Fitting a minibinder to a DUF1353 protein

How does a small helical protein hold on to a surface made mostly of loops? This site, on a DUF1353 domain-containing protein from Marinobacter, mixes oily side chains with charged groups and backbone. Covering the oily parts releases water, but any polar group buried along the way needs a new partner.

The target sequence is: MDTTVLQGGKWFSDLVHKYVENGQWVLTQSLFYFGTADPVIVPAGFRTDLDSVPRVPVVYAAFKGRAVRAAVVHDYLYASQQGKRFADQTFLKAMKHEGVPARWRYPIYWAVVLFGGSIYERKRS

The starting binder, 65 residues with two helices joined by a loop, is: GISKEELERRIQEIYDEFHSNYDALERKYKDSPNRISKADFEAGKEFLGERLNRLKEAAYAEYLQ

Computed backbone of the complex, before any changes:
């Protein structure tokens, strides 16, 4: 099992995670996102399969590597039940901050808005 | 290289960003202490400090080219 480091930037700390099993990844250190007025902190130990982001084959494949930190933030906000609308809006902003162009981040955003509700409810305690 | 004036502008922007993010992190800890741990607060401050130093070093390197 390999630990992967995606170096941070202006808005994100480094994403440090490793694959565990069954499509799941675990953060080995906390991920900080400073793109909102209230920073989002995804704690070390958080497990995610990034399932809060519906798979839109062409768009998702093209930007998966560029939007991974945004997807982790989104999945955490779903898992921690901080409000679906807030989570989806934060995801859109986080994708912008990862450099995802508007022509791609908006279809991805609309996919989570329209199709993420059942996933969000499934993550309710 | 960049000019001394441009260097000073970049350094000011770097410090402004640092203080803005530090204040936001501090509010997250103080206003919602059960949302982040003290350990995460300290780690966040360390990250911001390291980022500050990296950005300053990059700006000085451009100035000295």
């Amino acid at each position: 099992m390999d630990t992967t480091v995606l170096q941070g930037g202006k808005w994100f700390s480094d994403l440090v995670h490793k694959y565990v099993e069954n499509g799941q990844w675990v953060l080995t250190q906390s991920l900080f996102y400073f793109g909102t007025a209230d920073p989002v902190i995804v704690p070390a130990g958080f497990r995610t399969d990034l399932d809060s982001v519906p798979r839109v084959p062409v768009v998702y494949a093209a930007f998966k590597g560029r939007a991974v930190r945004a997807a982790v933030v989104h999945d955490y906000l779903y898992a921690s039940q901080q409000g679906k609308r807030f989570a989806d809006q934060t995801f859109l902003k986080a994708m912008k901050h990862e450099g995802v162009p508007a022509r791609w981040r908006y279809p991805i955003y609309w996919a989570v808005v329209l199709f993420g509700g059942s996933i969000y409810e499934r993550k309710r305690s | 290289g960049i000019s001394k004036e441009e260097l000073e502008r970049r350094i000011q922007e770097i410090y402004d960003e640092f203080h803005s993010n530090y204040d936001a992190l501090e509010r997250k800890y103080k206003d919602s202490p059960n949302r982040i741990s003290k350990a995460d607060f300290e780690a966040g401050k360390e990250f911001l400090g390291e980022r500050l130093n990296r950005l300053k070093e990059a700006a000085y390197a451009e100035y000295l080219q």

Every structure and binding outcome here is a computed prediction, with no measurement behind it. Edits are always to the binder, and each trial is compared with the baseline, the best design up to that point.

1. Q: Leu55, in helix 2, has no steady contact with the target. Is Leu55→Phe a good or a bad idea for binding? A: A good idea: predicted affinity rises, and the edit joins the baseline. Phe55 packs against target Lys10. The larger, flat ring probably reaches the hydrocarbon stem of the lysine more easily than leucine can.

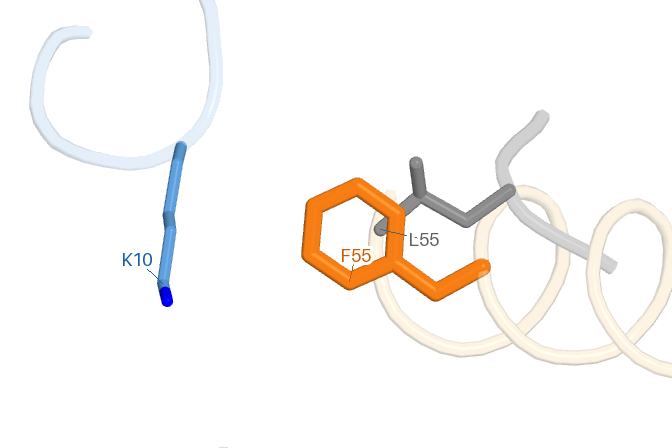
Leu55→Phe beside target Lys10, with the old side chain gray, the new one orange and target residues blue. Dashes in these pictures mark polar contacts in a single prediction; a bond that most other predictions lack is treated as absent in the text.

2. Q: In helix 1, Glu17 grazes target Lys10, while Lys28 forms a salt bridge with target Asp38, hydrogen-bonds to the Pro39 backbone and packs on Pro39 and Ile41. Arg35, in the binder's loop, has no steady contact. Does Glu17→Ala/Lys28→Thr/Arg35→Lys reduce binding? A: Yes, predicted binding falls, and the baseline stays. Ala17 still grazes Lys10, Thr28 only brushes Asp38 and Pro39, and Lys35 brushes Asp38. Losing the bonds made by Lys28 is a plausible cause, though the three edits cannot be separated.

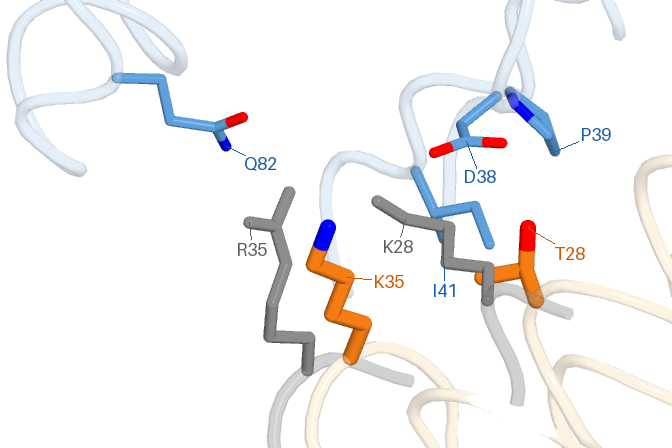
Lys28→Thr and Arg35→Lys with target Asp38, Pro39 and Ile41.

3. Q: Along helix 2, Ala43 rests on target Phe32, and Phe47 on target Phe12, Ser13 and Phe34. Arg51 lies against target Lys10 and hydrogen-bonds to its backbone. What happens with Ala43→Glu/Phe47→Gln/Arg51→Gln? A: Predicted binding drops sharply, and the edits are discarded. The binder cannot be placed reliably, so there are no new contacts to read. Setting polar side chains against the target's aromatic rings may be the trouble.

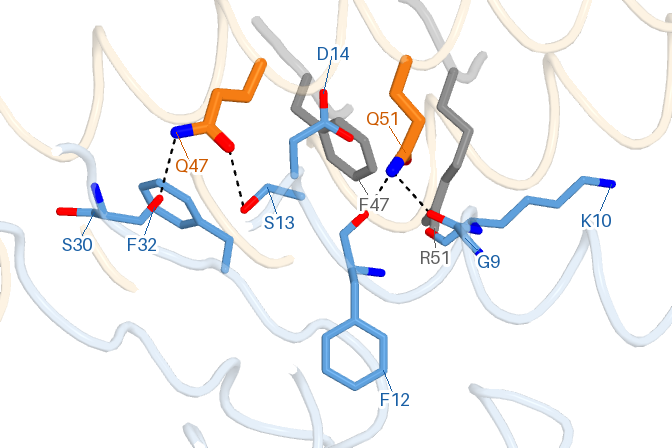
Phe47→Gln and Arg51→Gln near target Lys10, Phe12, Ser13 and Phe32.

4. Q: Leu25, in helix 1, only skims target Phe34, Pro39 and Ile41. Is binding tighter, looser or the same with Leu25→Ser? A: Much looser in the prediction, with no dependable binding position, so leucine stays. Such light contacts hardly explain the loss. Leucine may help seal the oily patch or hold the binder's helices together, jobs that suit a small, polar serine poorly.

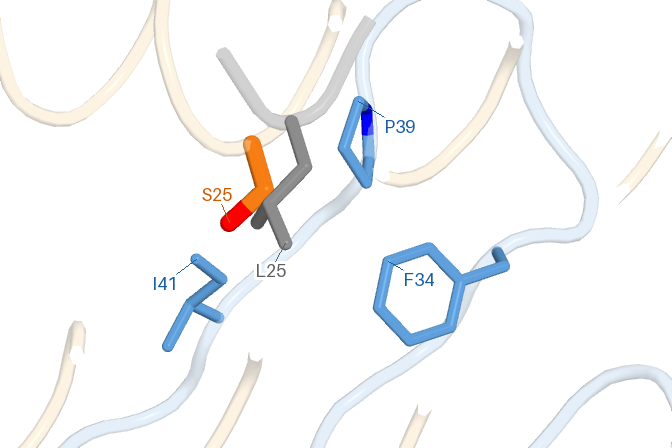
Leu25→Ser with target Phe34, Pro39 and Ile41.

5. Q: Asn21 in helix 1 touches target Phe34, Ile36 in the binder's loop touches target Ile41, and Phe55 touches target Lys10. Does Asn21→Gln/Ile36→Thr/Phe55→Ile bind more or less avidly than the baseline? A: Far less avidly, as modelled, and it is dropped. Its position on the target is uncertain. Three contact points change together, two of them losing nonpolar surface, so no single edit can take the blame.

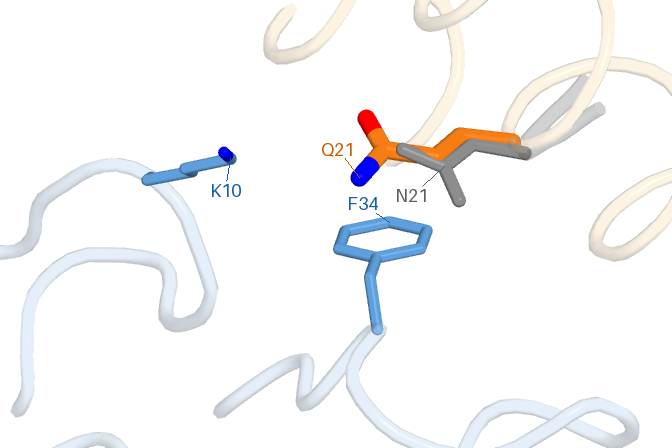
Asn21→Gln with target Lys10 and Phe34.

6. Q: Asp40, early in helix 2, hydrogen-bonds to target Ser30 and lies against target Ile41. Is Asp40→Tyr a good or a bad idea? A: A bad idea: predicted binding falls steeply, and aspartate stays. No trustworthy arrangement of the complex emerges. A bulky ring probably cannot fit where the short carboxylate meets the serine hydroxyl.

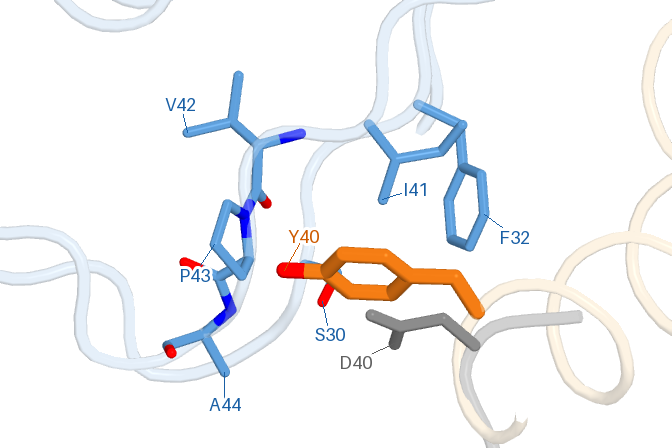
Asp40→Tyr, laid onto the earlier design's pose, with target Ser30, Phe32 and Ile41.

7. Q: Ala24, in helix 1, sits on target Pro39, and Phe47 on target Phe12, Ser13 and Phe34. Does Ala24→Trp/Phe47→Tyr reduce binding? A: Yes, by a large predicted margin, and the baseline is unchanged. The binder finds no convincing position, so contacts offer no explanation. The result speaks only for this pair of edits in this sequence.

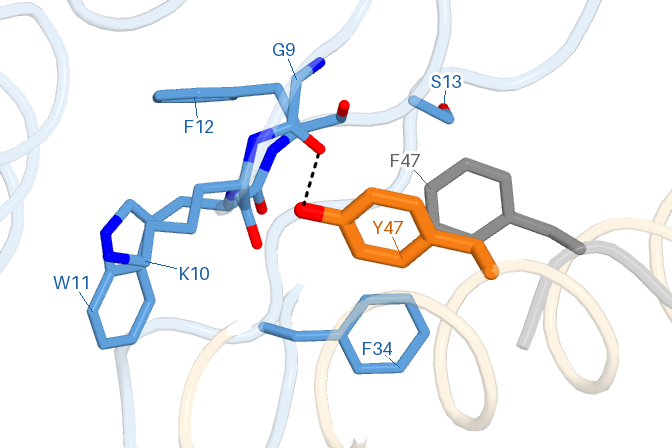
Phe47→Tyr with target Lys10, Trp11, Phe12, Ser13 and Phe34.

8. Q: The baseline's Asp40 bonds to target Ser30 and touches Ile41. What happens with Asp40→Ser? A: Predicted binding decreases, so aspartate is retained. Ser40 keeps the hydrogen bond but loses the packing on Ile41. A hydrogen bond alone seems insufficient here, and aspartate's shape or charge probably matters too.

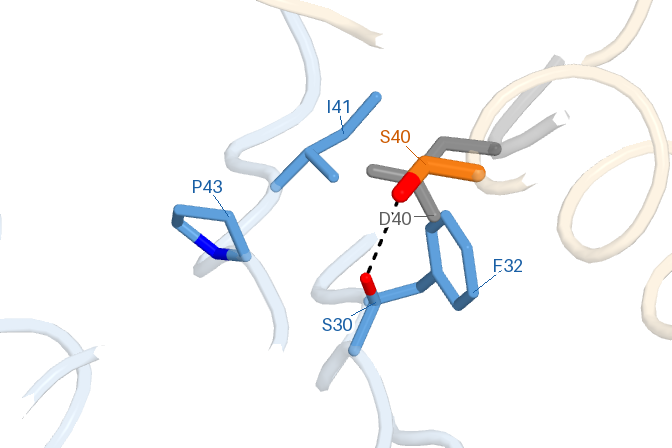
Asp40→Ser with target Ser30, Phe32 and Ile41.

9. Q: Binder Gln12, in helix 1, has no steady contact. Asp40 meets target Ser30 and Ile41, and Arg51 meets target Lys10. Is Gln12→Glu/Asp40→Glu/Arg51→Gln tighter, looser or the same? A: It is computed to be much looser and is set aside. Glu12 remains out of contact, and Glu40 only grazes its neighbours, without the Ser30 bond. Gln51 keeps the backbone bond to Lys10 but not the packing, while binder Leu25 gains contact with target Phe32. Glutamate may be too long for position 40, though this trial does not isolate it.

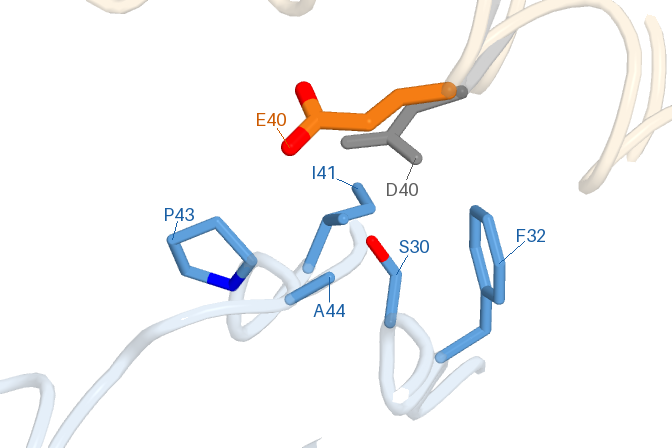
Asp40→Glu with target Ser30, Phe32, Ile41 and Pro43.

10. Q: Ala24 touches target Pro39, Arg35 has no steady partner, and Leu48 in helix 2 packs on target Phe34. Does Ala24→Ile/Arg35→Tyr/Leu48→Asn bind more or less avidly? A: Far less avidly by prediction, so the baseline stands. The binder shifts, with Ile24 on Pro39, Tyr35 on target Pro43 and Asn48 on Phe34. Binder Leu25 gains target Phe32 and Phe34, while binder Ala43 loses Phe32. An amide may be a poor substitute for leucine against a ring, but the shift and the other edits blur the cause.

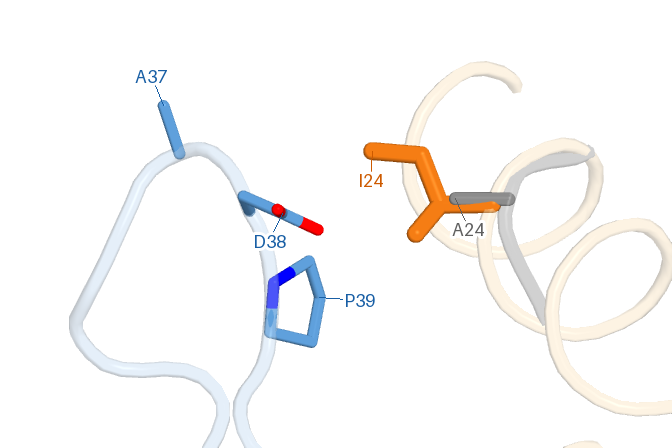
Ala24→Ile with target Ala37, Asp38 and Pro39, the old binder laid onto the new pose.

11. Q: Glu17 grazes target Lys10, and Ala24 rests on target Pro39. Is Glu17→Asp/Ala24→Trp a good or a bad idea? A: A good idea: predicted affinity rises, and both edits enter the baseline. The binder shifts so that Trp24 spans target Phe34, Pro39 and Ile41, and Asp17 touches target Met1. Binder Arg10 and Glu13 reach target Val5, and Phe47 reaches Lys10. Lys28 gives up its salt bridge and its hold on Pro39. The broad indole ring plausibly compensates by covering more oily surface, though credit belongs to the pair.

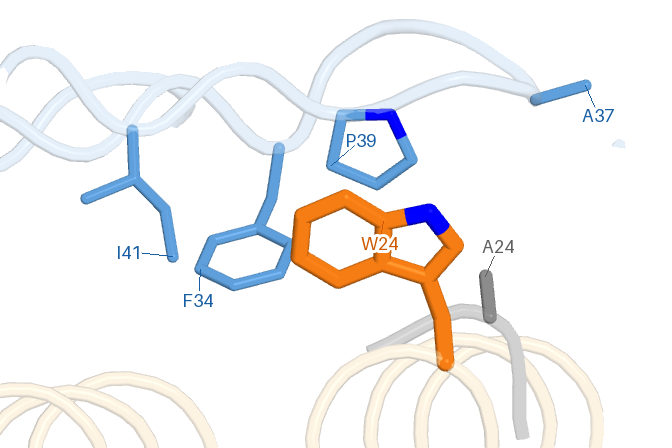
Ala24→Trp with target Phe34, Ala37, Pro39 and Ile41.

12. Q: Ile14, in helix 1, brushes target Leu6, and binder Ser32, in the loop, has no steady contact. Phe47 packs on target Lys10, Phe12, Ser13 and Phe34. Does Ile14→Val/Ser32→Gly/Phe47→Tyr reduce binding? A: No, predicted binding increases, and all three edits are carried forward. Val14 and Gly32 engage the target no more than their predecessors. Tyr47 keeps the ring's contacts, adds target Phe32 and hydrogen-bonds to the backbone of Lys10 and Trp11. Binder Arg54, Phe55 and Ala58 settle on target Gly9, Gln7 and Gly8 respectively, while Arg51 releases Lys10. The tyrosine hydroxyl may help by satisfying loop backbone, but it is not tested alone. Trp24 and Tyr47 failed together in trial 7, so the surrounding sequence appears to matter.

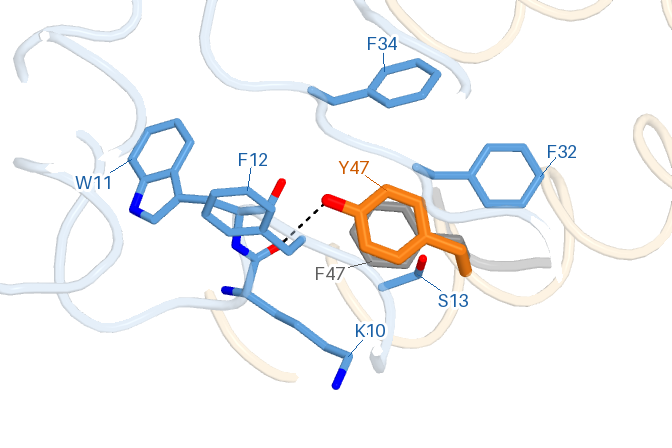
Phe47→Tyr with target Lys10, Trp11, Phe12, Ser13, Phe32 and Phe34.

13. Q: Phe55 now lies against target Leu6, Gln7, Gly9 and Trp11. What happens with Phe55→Leu? A: Predicted binding drops sharply, and phenylalanine stays. Leu55 keeps only Leu6 and Gly9, and binder Arg54 and Ala58 lose their glycine contacts. A new hydrogen bond from binder Glu13 to target Thr3 does not make up for this. As trial 1 suggests, this spot seems to need the reach of the ring.

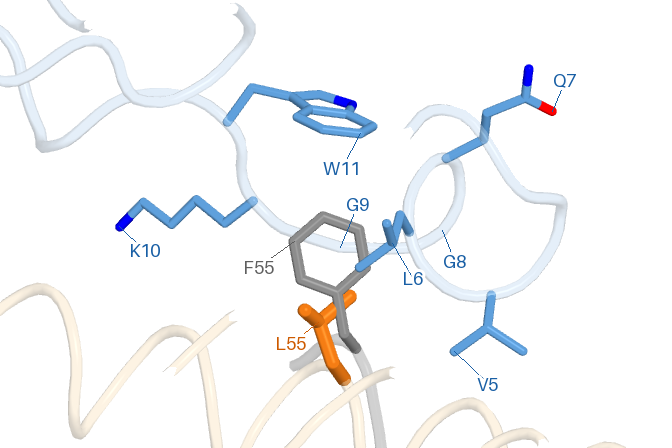
Phe55→Leu with target Leu6, Gln7, Gly9 and Trp11.

14. Q: Asp17 packs on target Leu6 in the baseline. Is Asp17→Glu tighter, looser or the same? A: Much looser, as computed, so aspartate remains. Glu17 has no steady contact. Tyr47 loses its packing on target Lys10 and Phe32, although it gains backbone bonds to target Gly9 and Phe12. Arg51 bonds to the Lys10 backbone again, and Arg54 no longer sits close to that lysine's like charge. Since the edit preserves charge, the extra length probably disturbs the fit.

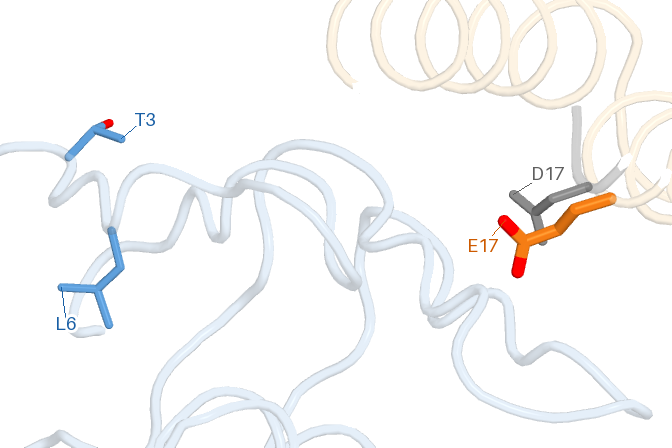
Asp17→Glu with target Thr3 and Leu6.

15. Q: The baseline's Phe55 touches target Leu6, Gln7, Gly9 and Trp11. Does Phe55→His bind more or less avidly? A: Far less avidly in the model, and it is not kept. His55 instead packs on target Lys10 and bonds to its backbone. Tyr47 and Arg51 gain backbone bonds, but Asp17 leaves Leu6, and Tyr47 loses packing on Lys10 and target Phe32. A smaller, polar ring seems unable to replace phenylalanine, even with added hydrogen bonds.

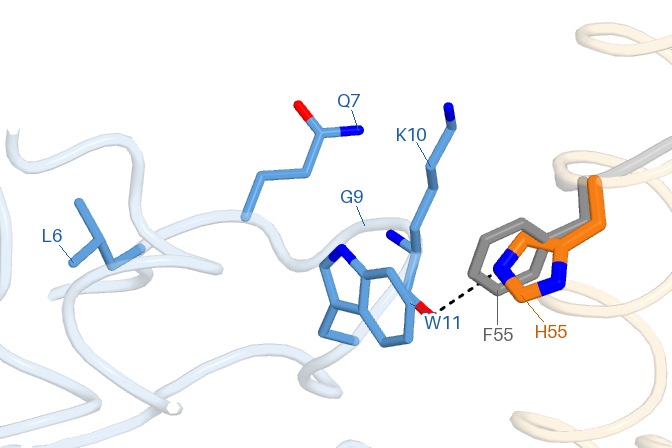
Phe55→His with target Leu6, Gln7, Gly9, Lys10 and Trp11.

16. Q: Binder Glu13, in helix 1, touches target Val5, Asp40 bonds to target Ser30, and Phe55 covers target Leu6, Gln7, Gly9 and Trp11. Is Glu13→Val/Asp40→Thr/Phe55→Ile a good or a bad idea? A: A bad idea: predicted binding falls a long way, and the baseline holds. Val13 merely skims the start of the target chain, Thr40 trades the Ser30 bond for contact with target Phe32, and Ile55 touches Val5, Leu6 and Gly9. Binder Arg9 gains a salt bridge with target Asp2, and Arg51 bonds to the Lys10 backbone but leaves Phe34. Arg54 and Ala58 come off the glycines. The loss fits the single edits at positions 40 and 55, though blame cannot be divided.

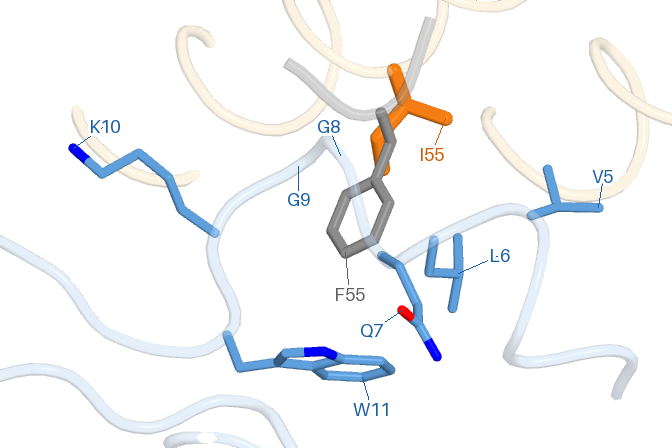
Phe55→Ile with target Val5, Leu6, Gln7, Gly9 and Trp11.

The best design overall comes from trial 12 and carries Ile14→Val/Glu17→Asp/Ala24→Trp/Ser32→Gly/Phe47→Tyr/Leu55→Phe. It is predicted to bind far better than the start, with a confidently modelled interface.

Its sequence is: GISKEELERRIQEVYDDFHSNYDWLERKYKDGPNRISKADFEAGKEYLGERLNRFKEAAYAEYLQ

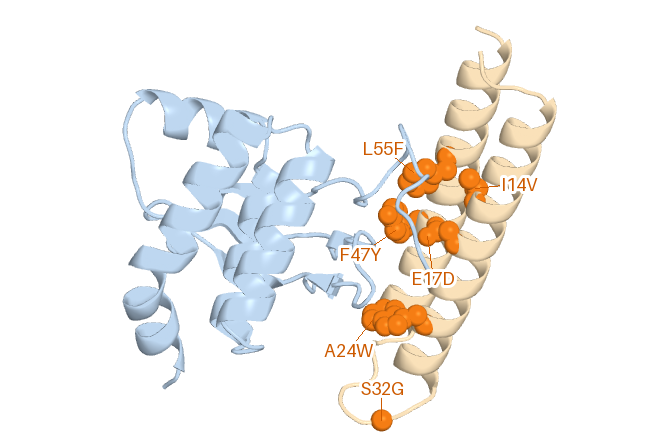
The final complex, with the target pale blue, the binder pale orange and side chains that differ from the start as orange spheres.

What does this target want from a binder? The predictions favor nonpolar cover over the target's Phe32, Phe34, Pro39 and Ile41, supplied by binder Trp24, Ile36, Ala43 and Leu48, with Leu25 kept nearby. Against the target loop from Leu6 to Ser13, they favor phenylalanine at binder position 55 and tyrosine at 47, whose hydroxyl can reach backbone. The support for Phe55 is direct, whereas Trp24 and Tyr47 help only as parts of combined edits. At positions 17 and 40, facing target Leu6 and Ser30, short aspartates fare best.

The predictions argue against leucine or histidine at 55, serine at 25, glutamate at 17, and tyrosine or serine at 40. They also warn against trading close packing for extra hydrogen bonds or salt bridges, which repeatedly fail to make up the difference.